A tryptophan lies on the helical face of this target, a Fido domain-containing protein from an unclassified Methanoregula, among small aliphatic side chains, arginines and a run of acidic residues. The binder is an antibody Fv. Every structure here is computed, and every verdict on binding comes from a predicted interface rather than a measurement.

The target sequence: MKNLTVEQVEAVHRRLIEEAHGDTRVVSEANLLQMVFRANMTENGVLRASLVFWSLCAFPAFREGNERIALAMAEQVLADNGYCITGDRSALLVLARRIREYSAEPEDIDQWMIDNTRIVFER

The starting Fv: VH: EVKLVESGGGLVQPGGSLTLSCATSGFTFNNKAMYWVRQTPEKRLEWVAYISLISGRTYYSDAVKGRFTISRDNAKNTLFLQMSRLKSEDTAVYYCARFYNFRLDYWGQGTSVTVSS VL: DVVMTQTPLSLPVSLGDQASISCRSSQSDLYSDASEFLHWYLQKPGQSPKLLIYKASERASGVPDRFSGSGSGTDFTLKISRVEAEDLGVYFCSQGLQYPSYTFGGGTKLEIK

Folding the sequences together gives this model.
Amino acid sequence: MKNLTVEQVEAVHRRLIEEAHGDTRVVSEANLLQMVFRANMTENGVLRASLVFWSLCAFPAFREGNERIALAMAEQVLADNGYCITGDRSALLVLARRIREYSAEPEDIDQWMIDNTRIVFER
Amino acid sequence: EVKLVESGGGLVQPGGSLTLSCATSGFTFNNKAMYWVRQTPEKRLEWVAYISLISGRTYYSDAVKGRFTISRDNAKNTLFLQMSRLKSEDTAVYYCARFYNFRLDYWGQGTSVTVSS
Amino acid sequence: DVVMTQTPLSLPVSLGDQASISCRSSQSDLYSDASEFLHWYLQKPGQSPKLLIYKASERASGVPDRFSGSGSGTDFTLKISRVEAEDLGVYFCSQGLQYPSYTFGGGTKLEIK
């Protein structure tokens, strides 16, 4: 299983935000480091993606684009571990808002990922 | 196939207690949040209780909060609803239902609870 | 809390008629993608509800194409192009956006006139 790095997350964020001409500033290096550390301790690829999404939404690390980077990194973690999303990505954006509003739990993200991913085998 | 089978309904007096069960099969039970939903004699559908996956968090509608307890036994693939201090307005058919992508995609056949003196 | 208002409450039809059932949510603007959480259930006589349409317009497995759902925002419609006897029963819309709170409409009884 591939490890995440802070540099990888920052690079993906920069790409997403520069294309939209937005602010790429990191406002919490500590939140990034803690998320990467916990993600790399999570051996299940689906649950790692869930933790990455939860953490980036609940503990913002960037001036802007925290929900966008949360989705992008969750998709990257899934793809790196042989999974793809089968459900509608817009549901994750609703969950991101509920996390921001303190009305979602980490288990809600776990449930969504379990229900909306499948393993993809090379043909 | 996904199957949900409720049991434990009956006639009780006001103030009484009753425990409902929902036996499940055909899916990975511990990966699914579950609901109890009831249908009143007026045919209205109302959510009653929710339990998240595994040994997850529980939530209740205002009508039953403090009186009902939802629980699950993941080893036995069984959902429970413990009802206490029952009132006439709790009279309904009680369904267990599986939560999936913000909808209730499978329902049991229901078990009838009648609260009357 | 969200209130789901269905109209009509009773819809008498002859077999082969078109039928149209409306569902309106009191929740607006807060969730521009509310169609993701708007679902329709059919409860046939003597049976439990069954999922019929999900995400406002997607037919559940085994649902004939004479059923169609549409709408967005707060206003949603279920249409049956040619009613058959097996379509009779009570139709409920629902909204799961505010889970664990889960809200149903009052139901529309489709029956033979």

Heavy and light chain residues carry the prefixes H: and L: and are numbered sequentially along each chain. Target residues have no prefix. Each round modifies the parent sequence, meaning the best design so far.

The first round tries H:Arg57Ile/L:Tyr99Arg, which is predicted to perform far worse against the target than the parent sequence. In the parent, H:Arg57 of CDR-H2 rests against Glu105, while L:Tyr99 of CDR-L3 contacts Arg98 and Asp108. The variant cannot be placed reliably. Removing a positive charge beside Glu105 or adding one beside Arg98 could each be costly.

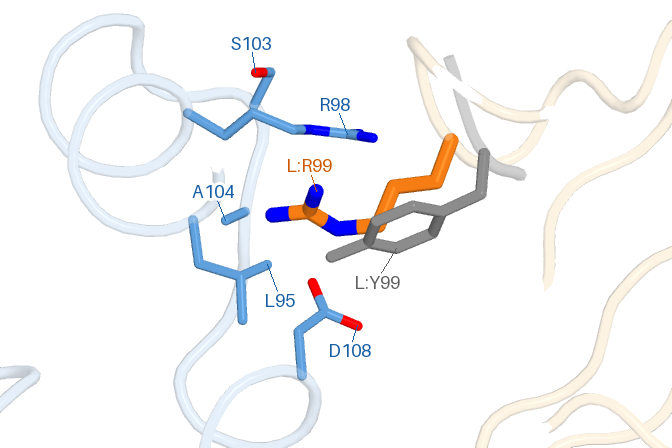
L:Tyr99Arg, overlaid on the earlier pose near Leu95, Arg98 and Asp108, with the old side chain gray, the new one orange and target residues blue. Dashes in these pictures mark polar contacts in a single prediction; the description keeps to bonds found in a majority of the models.

H:Ser52Lys, compared with the parent sequence, is predicted to enhance affinity. The serine in CDR-H2 hydrogen-bonds to Glu107, whereas the lysine lies along that residue and forms salt bridges with Glu105 and Asp108. A long, positive side chain appears well matched to this acidic cluster. The swap is carried forward.

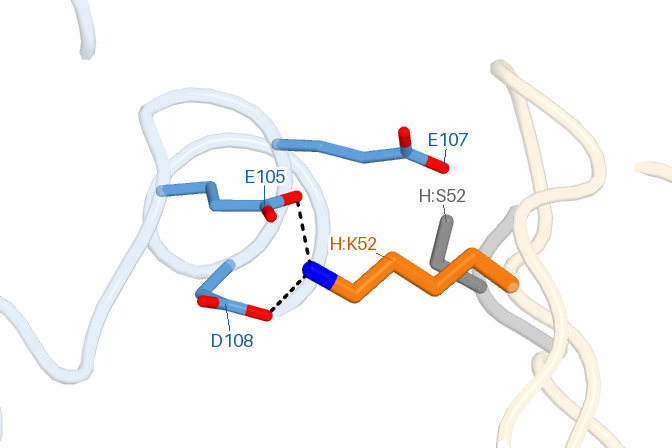
H:Ser52Lys with Glu105, Glu107 and Asp108.

With L:Glu36Leu, computed affinity improves over the parent sequence. The glutamate in CDR-L1 sits close to the like charge of Asp88. Leucine fits against Asp88, Ser90 and Ala91, and H:Phe102 gains contact with Trp112. Relief of repulsion and added nonpolar contact probably both help, and the leucine stays.

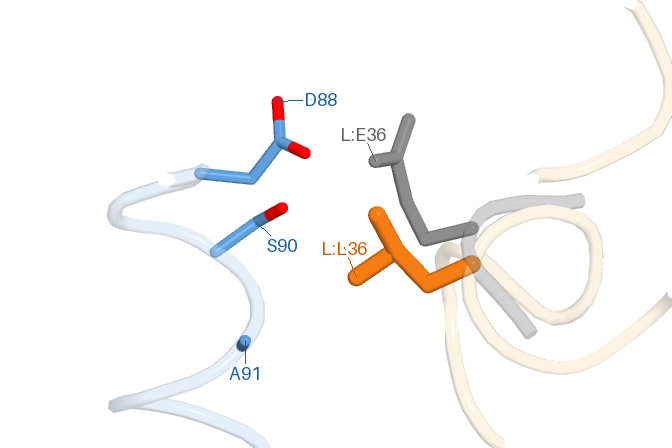
L:Glu36Leu with Asp88, Ser90 and Ala91.

The modelled effect of L:Tyr31Gln/L:Tyr99His is to weaken the interaction greatly. L:Tyr31 covers Val94 and Arg97, but glutamine only grazes Arg97. L:Tyr99 hydrogen-bonds to Arg98 and Asp108, but histidine merely brushes Arg98. H:Phe102 also leaves Trp112. Neither swap can be blamed alone, and both are dropped.

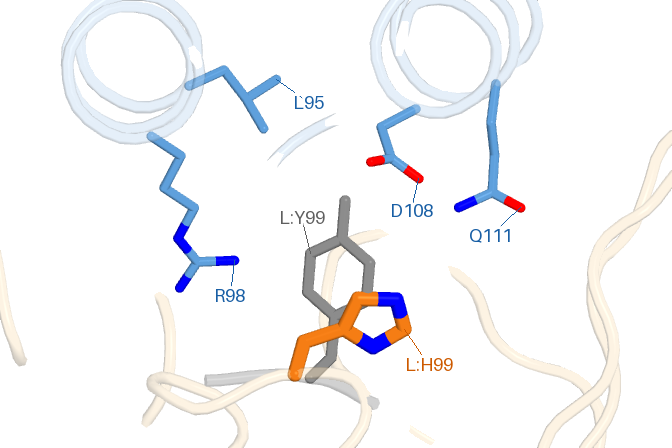
L:Tyr99His with Leu95, Arg98, Asp108 and Gln111.

Against the target, H:Ile54Arg/L:Leu97Tyr is predicted to outperform the parent sequence. H:Arg54 trades the isoleucine's contacts with Glu107 for a salt bridge to Asp110, and neighbouring CDR-H2 residues also release Glu107. L:Tyr97 keeps the backbone hydrogen bond to Arg98 and lays its ring against Val94 and Arg98, while L:Asp29 gains a salt bridge to Arg97. Either swap could account for the gain, and both join the parent sequence.

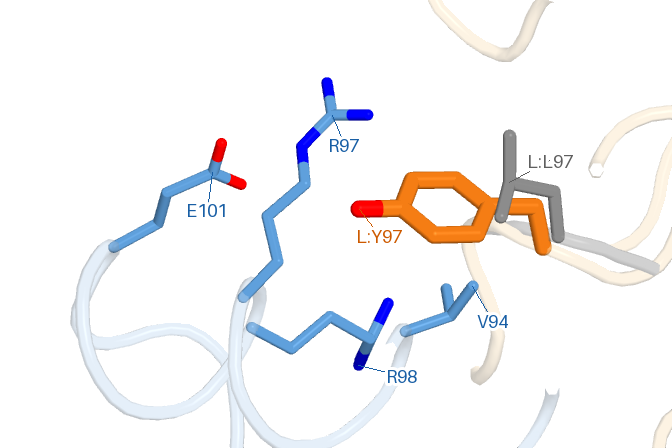
L:Leu97Tyr with Val94, Arg97, Arg98 and Glu101.

H:Tyr100Phe is expected to preserve affinity. Either ring at this CDR-H3 position leans on Asp115, so the hydroxyl seems dispensable. The parent sequence stands.

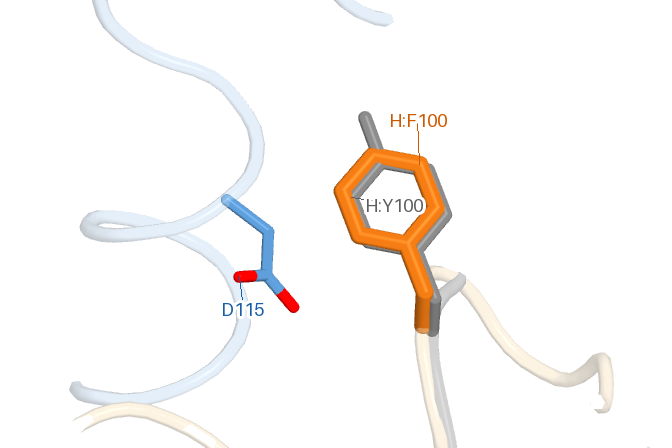
H:Tyr100Phe with Asp115.

For H:Asn101His, predicted affinity falls far below that of the parent sequence. Histidine keeps the asparagine's hydrogen bond to Asn116, so the local contact does not explain the drop. Elsewhere, H:Phe102 loses Trp112, L:Asp29 its salt bridge to Arg97, and L:Asp33 its contact with Val94. The larger ring may unsettle the seating of CDR-H3, and asparagine remains.

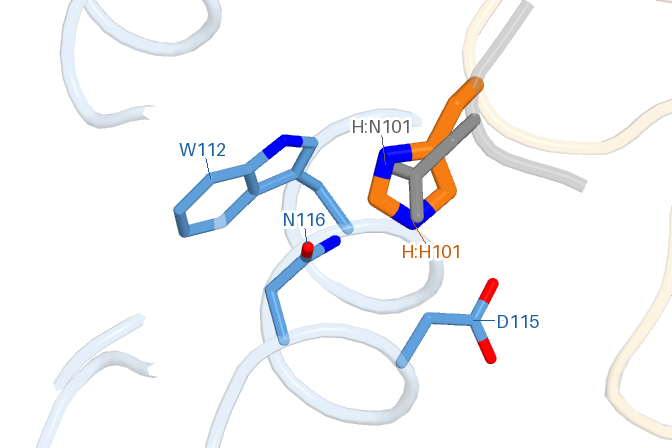
H:Asn101His with Trp112, Asp115 and Asn116.

L:Asp29Trp leaves the modelled interaction about as strong as before. The aspartate offers Arg97 a salt bridge and a backbone hydrogen bond, while tryptophan finds no lasting contact. This pairing evidently adds little, perhaps because water competes for it. The swap is not kept.

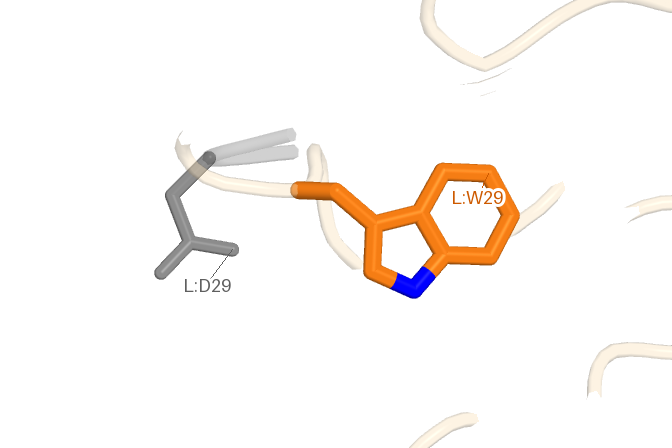
L:Asp29Trp, with the old binder overlaid on the new pose and no target residue near enough to draw.

The H:Lys32Tyr variant is predicted to perform worse than the parent sequence. The CDR-H1 lysine forms a salt bridge with Asp115, and tyrosine substitutes a hydrogen bond and ring contact. CDR-H3 gains hydrogen bonds to Gln111 and Trp112, but H:Tyr59 loses Glu105, H:Phe102 loses Trp112 and L:Asp29 loses its salt bridge. A neutral donor seems a poor replacement for the charge, so lysine stays.

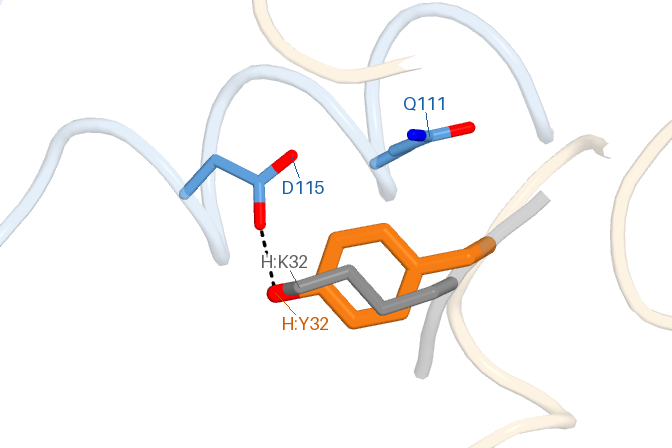
H:Lys32Tyr with Gln111 and Asp115.

H:Lys32His is predicted to reduce affinity as well. Shorter than lysine and mostly uncharged, histidine scarcely reaches Gln111 or Asp115, and the same distant contacts disappear. Both results suggest that Asp115 needs a positive partner with reach. The parent sequence is unchanged.

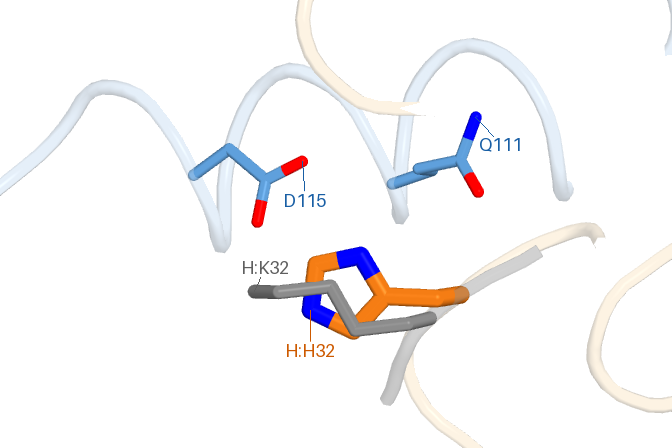
H:Lys32His with Gln111 and Asp115.

With H:Arg57Tyr/L:Leu30Phe, computed affinity is greatly diminished. In the parent sequence, H:Arg57 now forms a salt bridge with Glu105, and L:Leu30 only skims Arg97. The variant settles into no dependable arrangement and is discarded. As in the first round, losing the arginine is a plausible cause, though a second swap again clouds the inference.

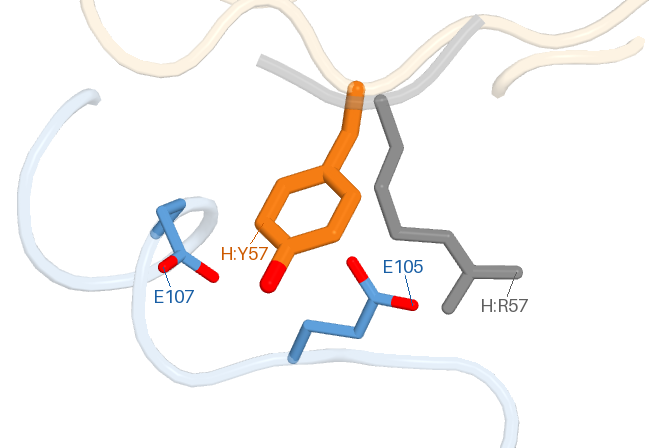
H:Arg57Tyr, overlaid on the earlier pose near Glu105 and Glu107.

H:Asn31Asp/L:Tyr99Leu has little effect on the predicted strength of the interaction. H:Asp31 keeps the asparagine's contact with Ile114 and adds a backbone hydrogen bond to Gln111. L:Leu99 gives up the tyrosine's hold on Arg98 and Asp108, and some contacts with Val94, Arg97 and Trp112 lapse elsewhere. The swaps may offset each other or both matter little, and neither is adopted.

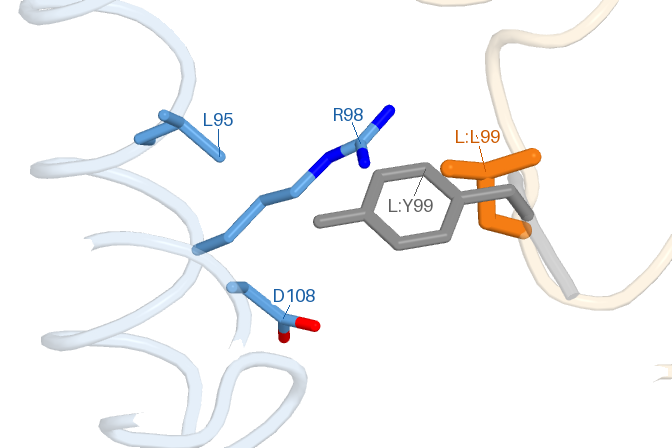
L:Tyr99Leu with Leu95, Arg98 and Asp108.

Against the target, H:Phe102Trp/L:Leu30Gln is predicted to perform on par with the parent sequence. Tryptophan retains the phenylalanine's contacts with Leu95 and Trp112 and extends to Ala91, while L:Leu36 loses Ser90 and Ala91. The larger ring may simply take over the leucine's surface. L:Gln30 loses the faint touch on Arg97, whose salt bridge passes from L:Asp29 to L:Asp33. The parent sequence stands.

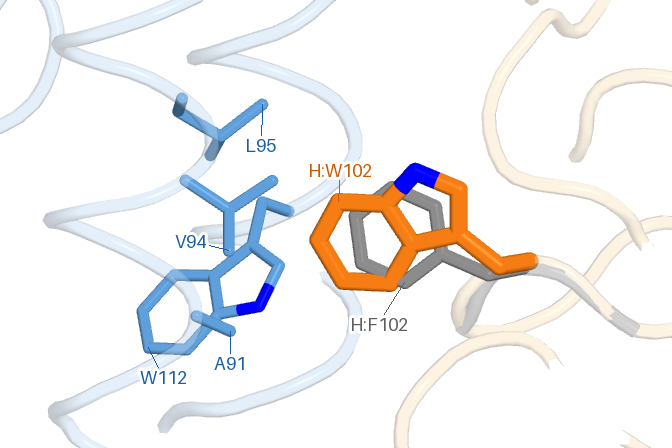
H:Phe102Trp with Ala91, Val94, Leu95 and Trp112.

L:Leu36Trp, compared with the parent sequence, is expected to lower affinity. Tryptophan still meets Asp88 and Ala91 but loses Ser90. H:Asn101 and L:Tyr31 gain contacts, while H:Phe102 leaves Trp112 and L:Tyr97 leaves Val94. The indole is probably too bulky for a spot that leucine fits, and leucine remains.

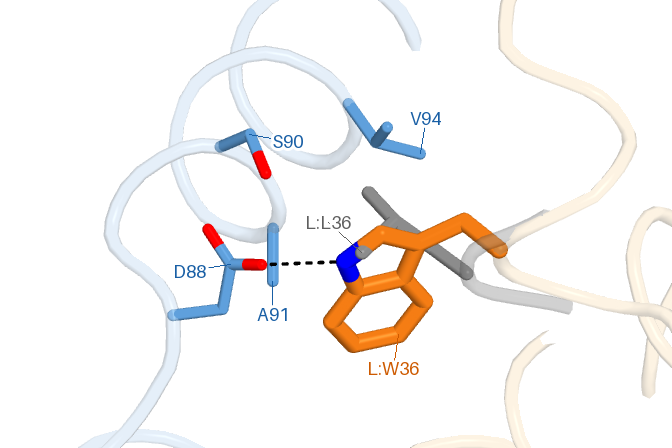
L:Leu36Trp with Asp88, Ser90, Ala91 and Val94.

With H:Leu53Ile, predicted affinity is retained. Isoleucine lies against Glu107 and Gln111 as leucine does and adds Asp110, while H:Phe102 loses Leu95 and L:Asp29 its salt bridge. Either branching pattern seems acceptable, and the swap is not taken up.

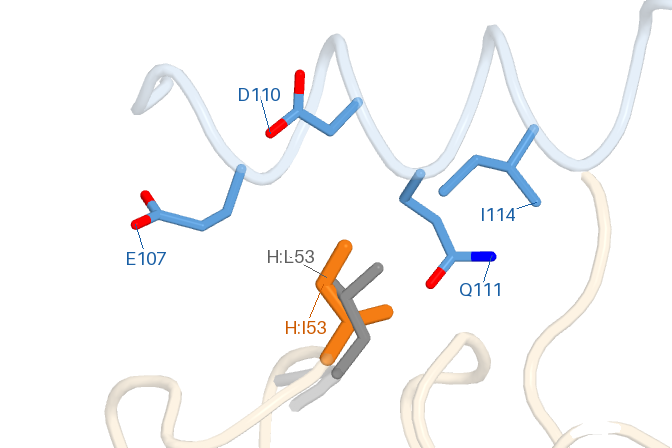
H:Leu53Ile with Glu107, Asp110, Gln111 and Ile114.

L:Tyr99Leu on its own leaves the modelled binding strength essentially unchanged. Leucine again barely reaches Arg98 and gives up Asp108, H:Phe102 loses Trp112, and L:Asp33 takes over the salt bridge to Arg97. The tyrosine's contacts thus appear dispensable, which hints that the earlier losses involving this position arise from the partner swaps or from arginine and histidine themselves. The parent sequence is kept.

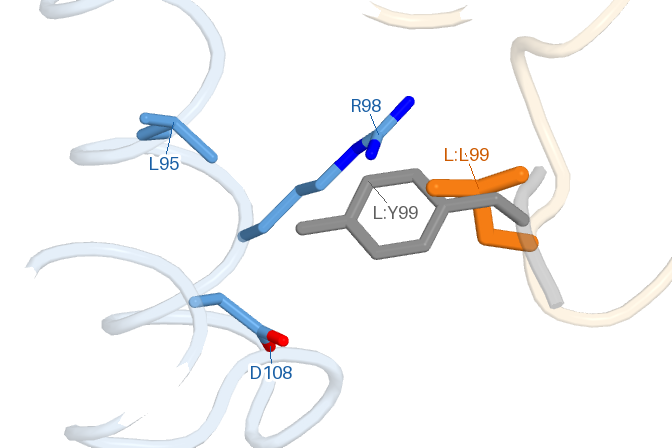
L:Tyr99Leu with Leu95, Arg98 and Asp108.

The best design overall carries H:Ser52Lys/H:Ile54Arg/L:Glu36Leu/L:Leu97Tyr. Its interface is modelled with confidence, and it is predicted to bind far better than the starting Fv.

Its sequence: VH: EVKLVESGGGLVQPGGSLTLSCATSGFTFNNKAMYWVRQTPEKRLEWVAYIKLRSGRTYYSDAVKGRFTISRDNAKNTLFLQMSRLKSEDTAVYYCARFYNFRLDYWGQGTSVTVSS VL: DVVMTQTPLSLPVSLGDQASISCRSSQSDLYSDASLFLHWYLQKPGQSPKLLIYKASERASGVPDRFSGSGSGTDFTLKISRVEAEDLGVYFCSQGYQYPSYTFGGGTKLEIK

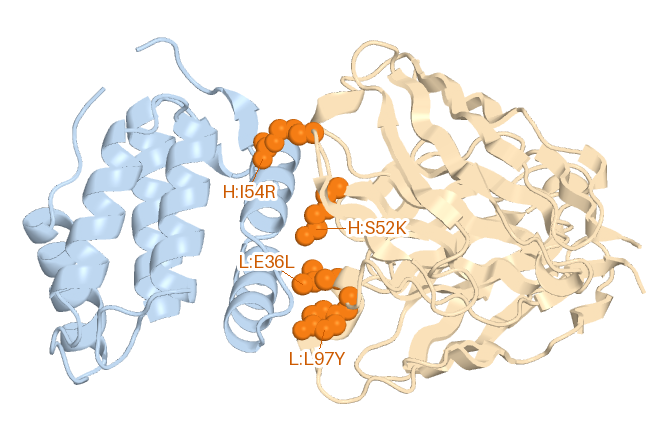
The final complex, with the target pale blue, the binder pale orange and side chains that differ from the start as orange spheres.

The predictions favor long, positive side chains facing the target's acidic residues: H:Lys52 at Glu105 and Asp108, H:Lys32 at Asp115 and, with evidence only from paired swaps, H:Arg57 at Glu105 and H:Arg54 at Asp110. They favor a compact amide, H:Asn101, beside Asn116 and a medium aliphatic side chain, L:Leu36, against Ser90 and Ala91. Aromatic rings at H:102 and L:97 appear to suit the surface formed by Val94, Leu95, Arg98 and Trp112, while H:53, H:100, L:29 and L:99 tolerate the isoleucine, phenylalanine, tryptophan and leucine tried there, respectively. The predictions argue against an acid beside Asp88, excess bulk at L:36, histidine at H:101, and giving up the positive charge at H:32 or, probably, H:57.